# Fitting an antibody Fv to a Rachicladosporium IF5A domain protein

One aspartate stood out at this site, an acid at the head of a helical stretch rich in lysine and arginine. It belonged to the target, a translation elongation factor IF5A C-terminal domain-containing protein from Rachicladosporium.

Target sequence: MADEAQPVDRKRELQLSTLKDDGTLVLLNPDGSTYDDLKLPDNDTGKRIKKLYDLGHIFNVVVQTDDNGKDEVVDVVGTS

Starting Fv: VH: QVQLQESGAEVMKPGASVKISCKATGYISEGDLMEWVKQRPGHGLEWIGEILPYFGAKYYNEKFKGKATFTADTSSNTAYMQLSSLTSEDSAVYYCARSIGDSSYWGQGTTLTVSS VL: DIELTQSPATLSVTPGDSVSLSCRASQSISKDLHWYQQKSHESPRLLIKYATNLMSGIPSRFSGSGSGTDFTLSINSVETEDFGMYFCQQSYDNTYTFGGGTKLEIK

All structures and binding effects here were computed, not measured in a laboratory. Numbering runs sequentially along each chain, and binder residues are marked heavy or light.

## Round 1

Heavy p.Glu30Thr, p.Leu52Ile and p.Asp102Asn were together predicted to favor binding over the starting design. Heavy Thr30 kept the hydrogen bond to the target Gly78 backbone, heavy Ile52 still lay against target Arg48 and Leu52, and heavy 102 remained unengaged. Heavy Phe55 traded target Val77 for His57. These similar contacts did not explain the gain. This design became the baseline.

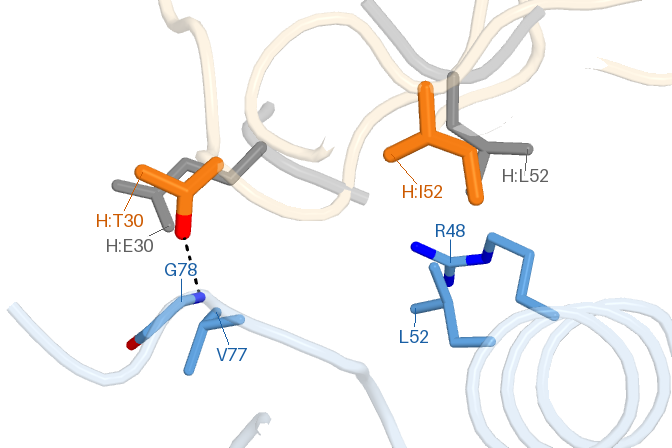
Heavy p.Leu52Ile and p.Glu30Thr, old side chains gray and new ones orange, with target Arg48, Leu52 and Gly78 in blue. These views use one predicted model apiece and draw its polar contacts as dashes; the text follows the consensus of the predictions, so the two can differ.

## Round 2

When heavy p.Ile28Thr, p.Ser99Thr and p.Ser104Thr went in, predicted affinity rose. None of the old residues had a steady contact. Now heavy Thr99 rested against target Asp44 and heavy Thr104 grazed it, while heavy Thr28 stayed free. New hydrogen bonds joined the heavy Gly101 backbone to target Arg48, and heavy Asn102 to the backbone of target Asp44 and Thr45, although light Lys31 lost target Asp42. Branched threonines may have steadied the third heavy loop. All three changes were kept.

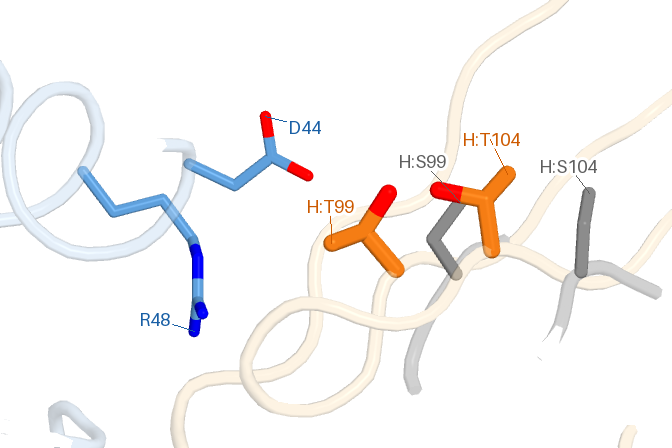
Heavy p.Ser99Thr and p.Ser104Thr with target Asp44 and Arg48.

## Round 3

After heavy p.Tyr54Leu, p.Asn102Glu and p.Thr104Ser, the modelled binder held on far more loosely than the baseline, which stayed. Heavy Glu102 lost the asparagine's hydrogen bonds, perhaps being too long and too acidic beside target Asp44. Heavy Leu54 only brushed target Gly78, where the ring had packed, and heavy Ser104 lost a faint contact.

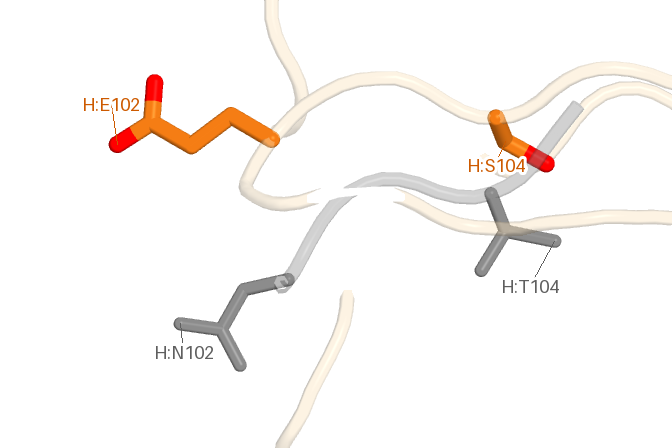
Heavy p.Asn102Glu and p.Thr104Ser, old binder overlaid on the new pose, with no target residue near enough to draw.

## Round 4

Heavy p.Ile52Leu and p.Asn102Asp with light p.Ser91Asp strongly disfavored predicted binding and were dropped. Heavy Leu52 kept the same partners, but heavy Asp102 disengaged. Light Asp91 added a salt bridge to target Lys47 while sitting close to target Asp44, so repulsion may have offset the attraction.

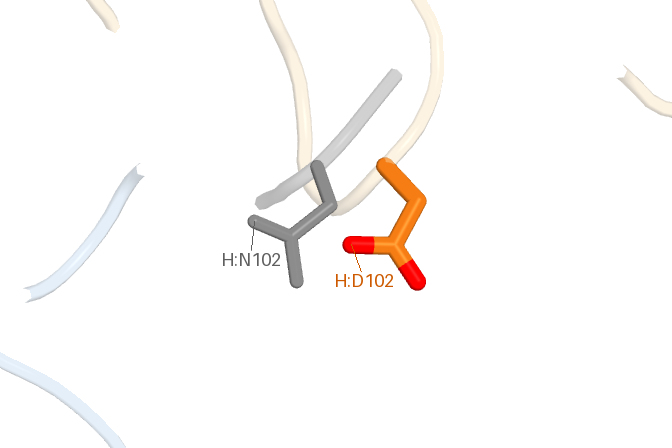
Heavy p.Asn102Asp, old binder overlaid on the new pose, with no target residue near enough to draw.

## Round 5

With heavy p.Glu50Asp, p.Ile52Trp and p.Gly101Glu in the binder, computed affinity fell sharply. Heavy Asp50 still paired with target Lys51, and heavy Trp52 reached further, to target Val76. However, target Arg48 lost its backbone hydrogen bonds from heavy 31 and 101, and a new salt bridge from heavy Asp32 apparently did not compensate. The baseline stood.

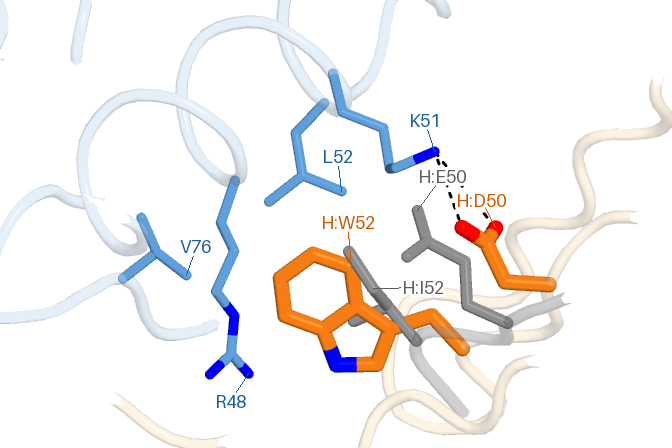
Heavy p.Ile52Trp and p.Glu50Asp with target Arg48, Lys51, Leu52 and Val76.

## Round 6

After heavy p.Thr28Ile, p.Thr30Ser and p.Asn102Asp, the predicted hold was much looser than the baseline's. Heavy 28 still had no partner, heavy Ser30 exchanged the bond to target Gly78 for packing against Val77, and heavy Asp102 lost the amide's bonds. Two loops thus gave up polar anchors, a plausible cause. Nothing was kept.

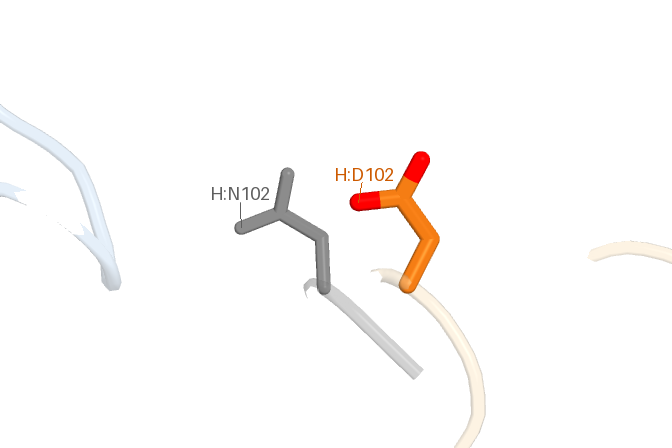
Heavy p.Asn102Asp, old binder superposed on the new pose, with no target residue in drawing range.

## Round 7

Heavy p.Asp32Glu with light p.Tyr50Trp and p.Tyr96Gly greatly disfavored modelled binding and were discarded. Light Trp50 preserved the packing but, lacking a hydroxyl, lost both hydrogen bonds to target Asp44. Light Gly96 gave up a bond to target Lys51. Heavy 32 moved from grazing target Arg48 to approaching Asp75, a likely repulsion.

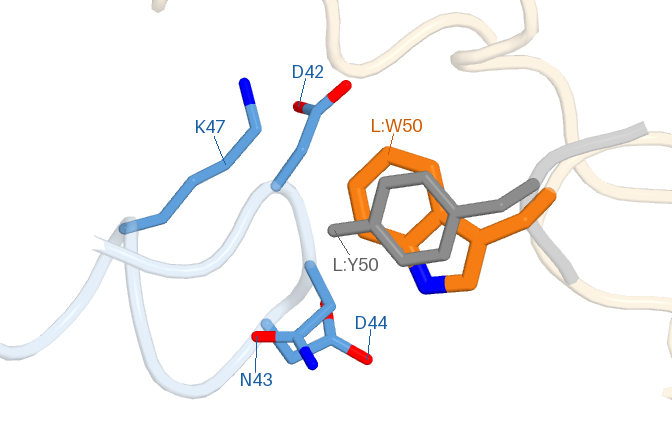
Light p.Tyr50Trp with target Asn43, Asp44 and Lys47.

## Round 8

When heavy p.Gly101Pro and p.Asn102Asp went in with light p.Tyr96Phe, predicted affinity dropped steeply. Each position lost its hydrogen bonding: heavy 101 to target Arg48, heavy 102 to target Asp44 and Thr45, and light 96 to target Lys51. Proline restricts the backbone and may have prevented a shape that glycine allowed. The baseline remained.

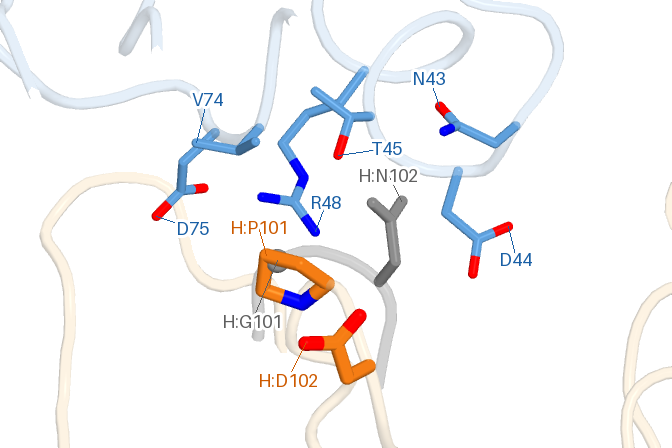
Heavy p.Asn102Asp and p.Gly101Pro with target Asp44, Thr45, Arg48 and Val74.

## Round 9

After heavy p.Gly31Asn with light p.Tyr50Ile and p.Tyr96Asp, the binder was expected to hold far more loosely, and the baseline stayed. No reliable pose emerged, leaving the new contacts unknown. Heavy Gly31 had bonded through its backbone to target Arg48 and Val76, a close approach that may leave little room for a side chain.

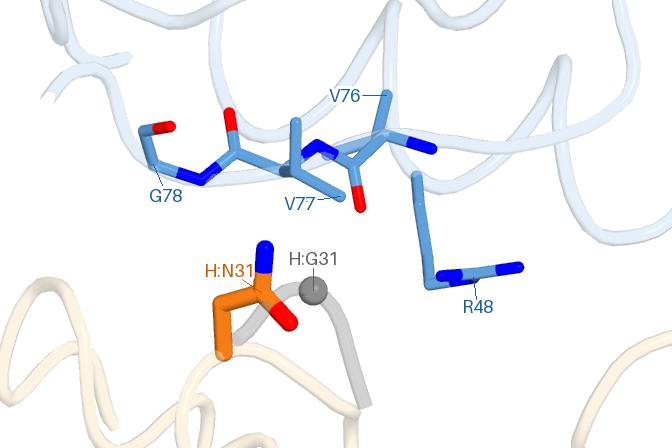
Heavy p.Gly31Asn overlaid on the baseline pose, with target Arg48 and Val76.

## Round 10

Heavy p.Gly31Asp and p.Asn102Tyr with light p.Tyr96Asn were predicted to disfavor binding severely and were set aside. All three old residues had made hydrogen bonds to the target. Added bulk at the heavy positions might have obstructed these, but the variant could not be placed with confidence.

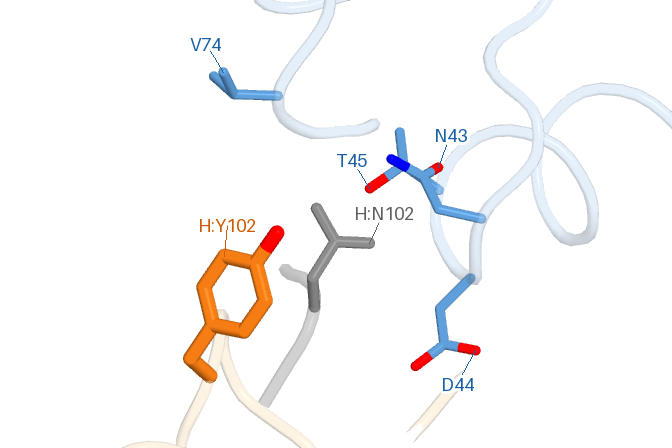
Heavy p.Asn102Tyr overlaid on the baseline pose, with target Asn43, Asp44 and Thr45.

## Round 11

With heavy p.Thr99Asp and light p.Lys49Asp and p.Tyr50Leu introduced, computed affinity fell far below that of the baseline, which was retained. The old residues had surrounded target Asp44 with packing, a salt bridge and hydrogen bonds. Two acids and a leucine would probably suit that carboxylate poorly, though the new pose was too uncertain to confirm it.

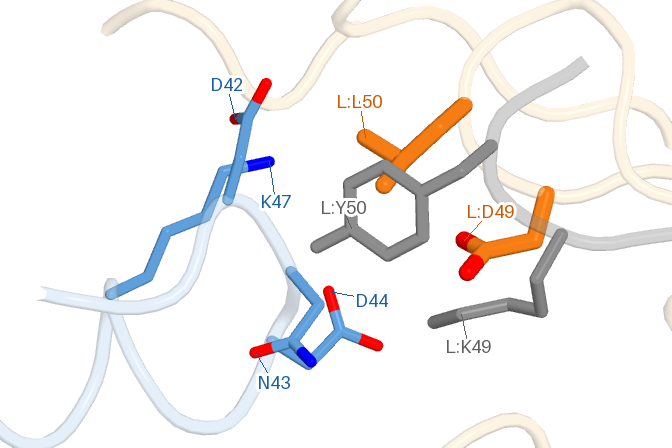
Light p.Tyr50Leu and p.Lys49Asp with target Asn43, Asp44 and Lys47.

## Round 12

After heavy p.Thr30Met, p.Glu50Asp and p.Tyr59Asp, the modelled grip was much weaker than the baseline's. Both aspartates formed salt bridges with target Lys51, but heavy 59 lost its packing against target Lys51 and Leu55. Heavy Met30 released target Gly78, and heavy Gly101 and Asn102 lost hydrogen bonds too. Extra charge pairing seemed a poor substitute, and the changes were dropped.

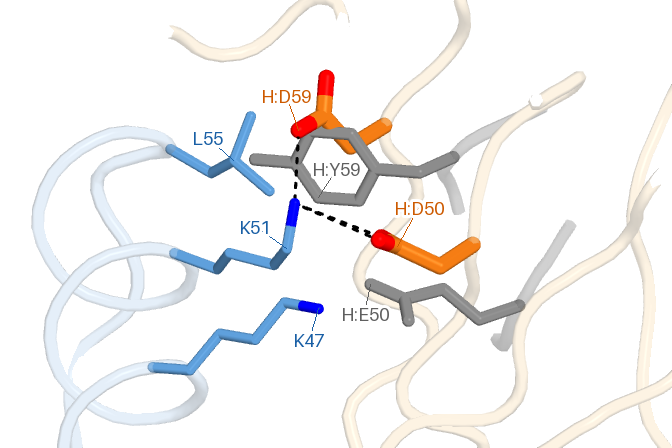
Heavy p.Tyr59Asp and p.Glu50Asp with target Lys47, Lys51 and Leu55.

## Round 13

Light p.Met55Gln, p.Thr95Glu and p.Tyr96Asp favored predicted binding and formed the new baseline. None of the new residues contacted the target steadily, and light 96 even lost its bond to target Lys51. Elsewhere, heavy Ser29 gained a hydrogen bond to target Asp75, and light Asp32 no longer sat close to target Asp42. Longer-range attraction to the basic helix was possible, but direct contacts at the changed positions did not explain the result.

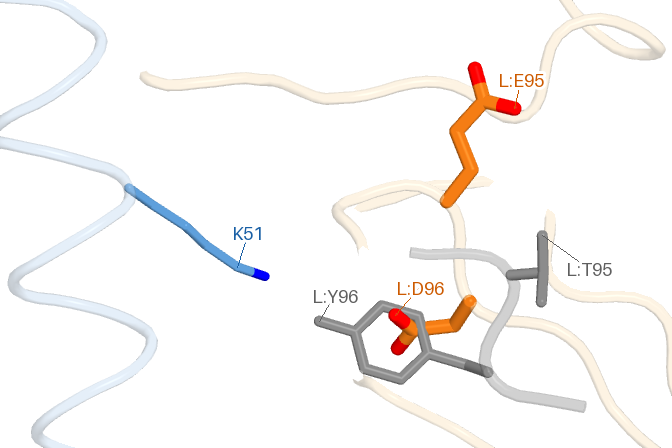
Light p.Tyr96Asp and p.Thr95Glu with target Lys51.

## Round 14

When heavy p.Ala57Leu and p.Asn102Gln joined light p.Lys49Phe, predicted affinity plunged, with no dependable pose. Heavy Ala57 had only skimmed the target. Phenylalanine could not replace the salt bridge from light Lys49 to target Asp44, and the longer amide at heavy 102 may have overshot its partners. The baseline held.

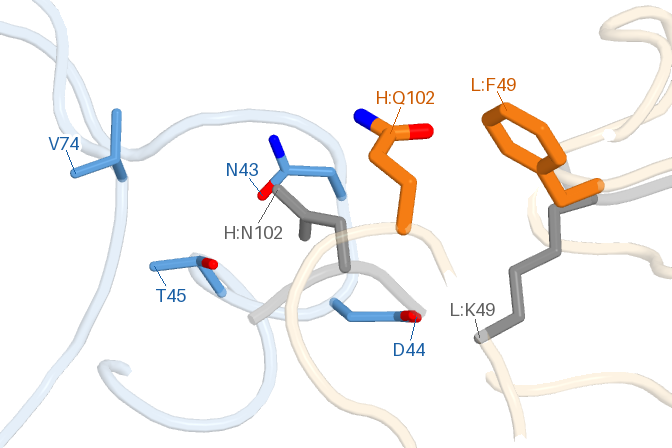
Heavy p.Asn102Gln and light p.Lys49Phe overlaid on the baseline pose, with target Asn43, Asp44 and Thr45.

## Round 15

After heavy p.Thr99Ser with light p.Lys49Glu and p.Tyr50Trp, the computed hold was far looser than the baseline's. All three withdrew support from target Asp44, the likely cause: heavy Ser99 merely grazed it, light Glu49 replaced a salt bridge with a like charge, and light Trp50 lost the hydrogen bonds, lying against target Asp42 and Lys47 instead. None was carried forward.

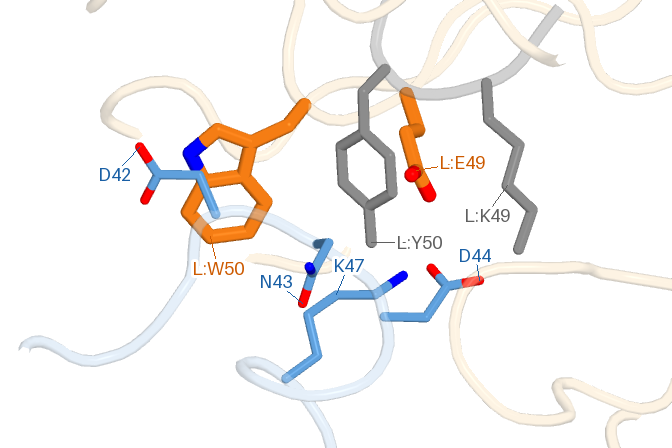
Light p.Tyr50Trp and p.Lys49Glu with target Asp42, Asp44 and Lys47.

## Round 16

Heavy p.Tyr27Gln, p.Ser29Tyr and p.Asn102Asp disfavored modelled binding and were not kept. Heavy 27 lost a faint contact with target Asp75, and heavy 29 lost its hydrogen bond there. This time heavy Asp102 retained the bonds to the target backbone, perhaps limiting the damage, but placed its charge beside target Asp44.

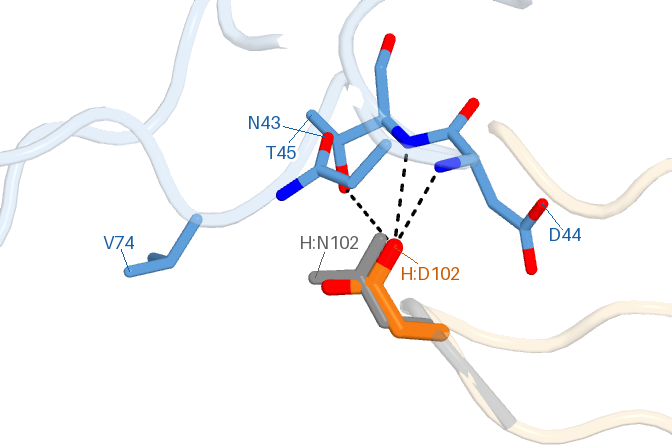
Heavy p.Asn102Asp with target Asn43, Asp44 and Thr45.

## Round 17

With heavy p.Asp32Thr and p.Phe55Gln plus light p.Tyr50His, predicted affinity fell greatly and no trustworthy pose remained. Heavy Phe55 had covered target Leu52, His57, Phe59 and Gly78, a largely nonpolar patch that glutamine probably suited less well. Light His50 may also have been too short to reproduce tyrosine's bonds to target Asp44. The baseline was unchanged.

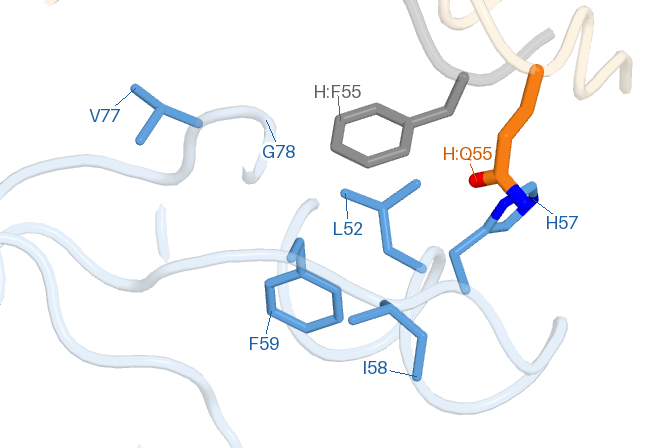
Heavy p.Phe55Gln overlaid on the baseline pose, with target Leu52, His57, Phe59 and Gly78.

## Round 18

After heavy p.Tyr54Ile, p.Tyr59Phe and p.Thr104Ser, the binder was predicted to hold much more loosely, so the baseline stayed. Heavy Phe59 packed as tyrosine had, whereas heavy Ile54 lost both the packing against target Gly78 and a hydrogen bond to Ser80. Heavy Ser104 lost its slight touch on target Asp44. Heavy 29, 30 and 31 each shed a hydrogen bond, suggesting a disturbance that spread between loops.

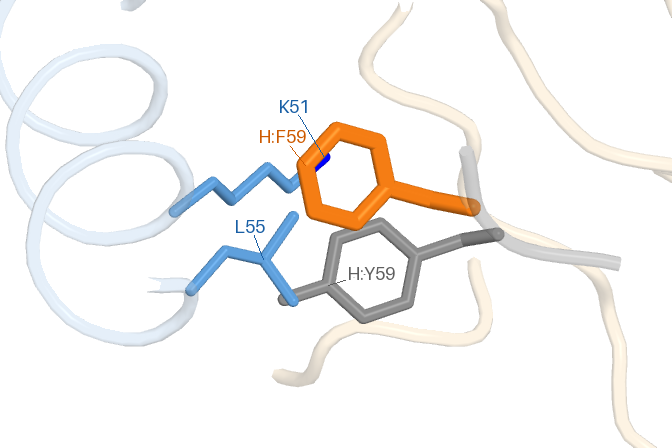
Heavy p.Tyr59Phe with target Lys51 and Leu55.

## What the target wanted

The best design came from round 13 and combined the changes of rounds 1, 2 and 13. Its interface was confidently modelled, and its predicted binding was far better than at the start.

Final Fv: VH: QVQLQESGAEVMKPGASVKISCKATGYTSTGDLMEWVKQRPGHGLEWIGEIIPYFGAKYYNEKFKGKATFTADTSSNTAYMQLSSLTSEDSAVYYCARTIGNSTYWGQGTTLTVSS VL: DIELTQSPATLSVTPGDSVSLSCRASQSISKDLHWYQQKSHESPRLLIKYATNLQSGIPSRFSGSGSGTDFTLSINSVETEDFGMYFCQQSYDNEDTFGGGTKLEIK

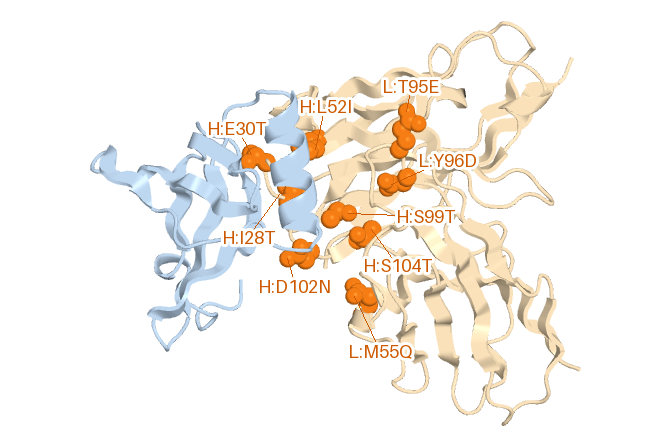
The final complex, target pale blue and binder pale orange, with side chains that differ from the start as orange spheres.

Changes always came in threes, so single-position preferences remained inferences. Around target Asp44, the predictions favored a positive charge at light 49, a hydroxyl-bearing ring at light 50, threonine at heavy 99 and a short neutral amide at heavy 102. Along the helix, they favored acids at light 32 and heavy 50 for target Lys47 and Lys51, glycines at heavy 31 and 101 offering backbone to target Arg48, and packing from heavy Leu33, Ile52 and Tyr59. Beyond it, they favored heavy Phe55 on the nonpolar patch, heavy Tyr54 by the target's tail, and small hydroxyl side chains at heavy 29 and 30.

The predictions argued against acids near target Asp44, side chains on those two glycines, and removing the rings at heavy 54 and 55 or light 50. Added acids fared best at light 95 and 96, outside steady contact, where the hydrogen bonds of the heavy loops stayed intact.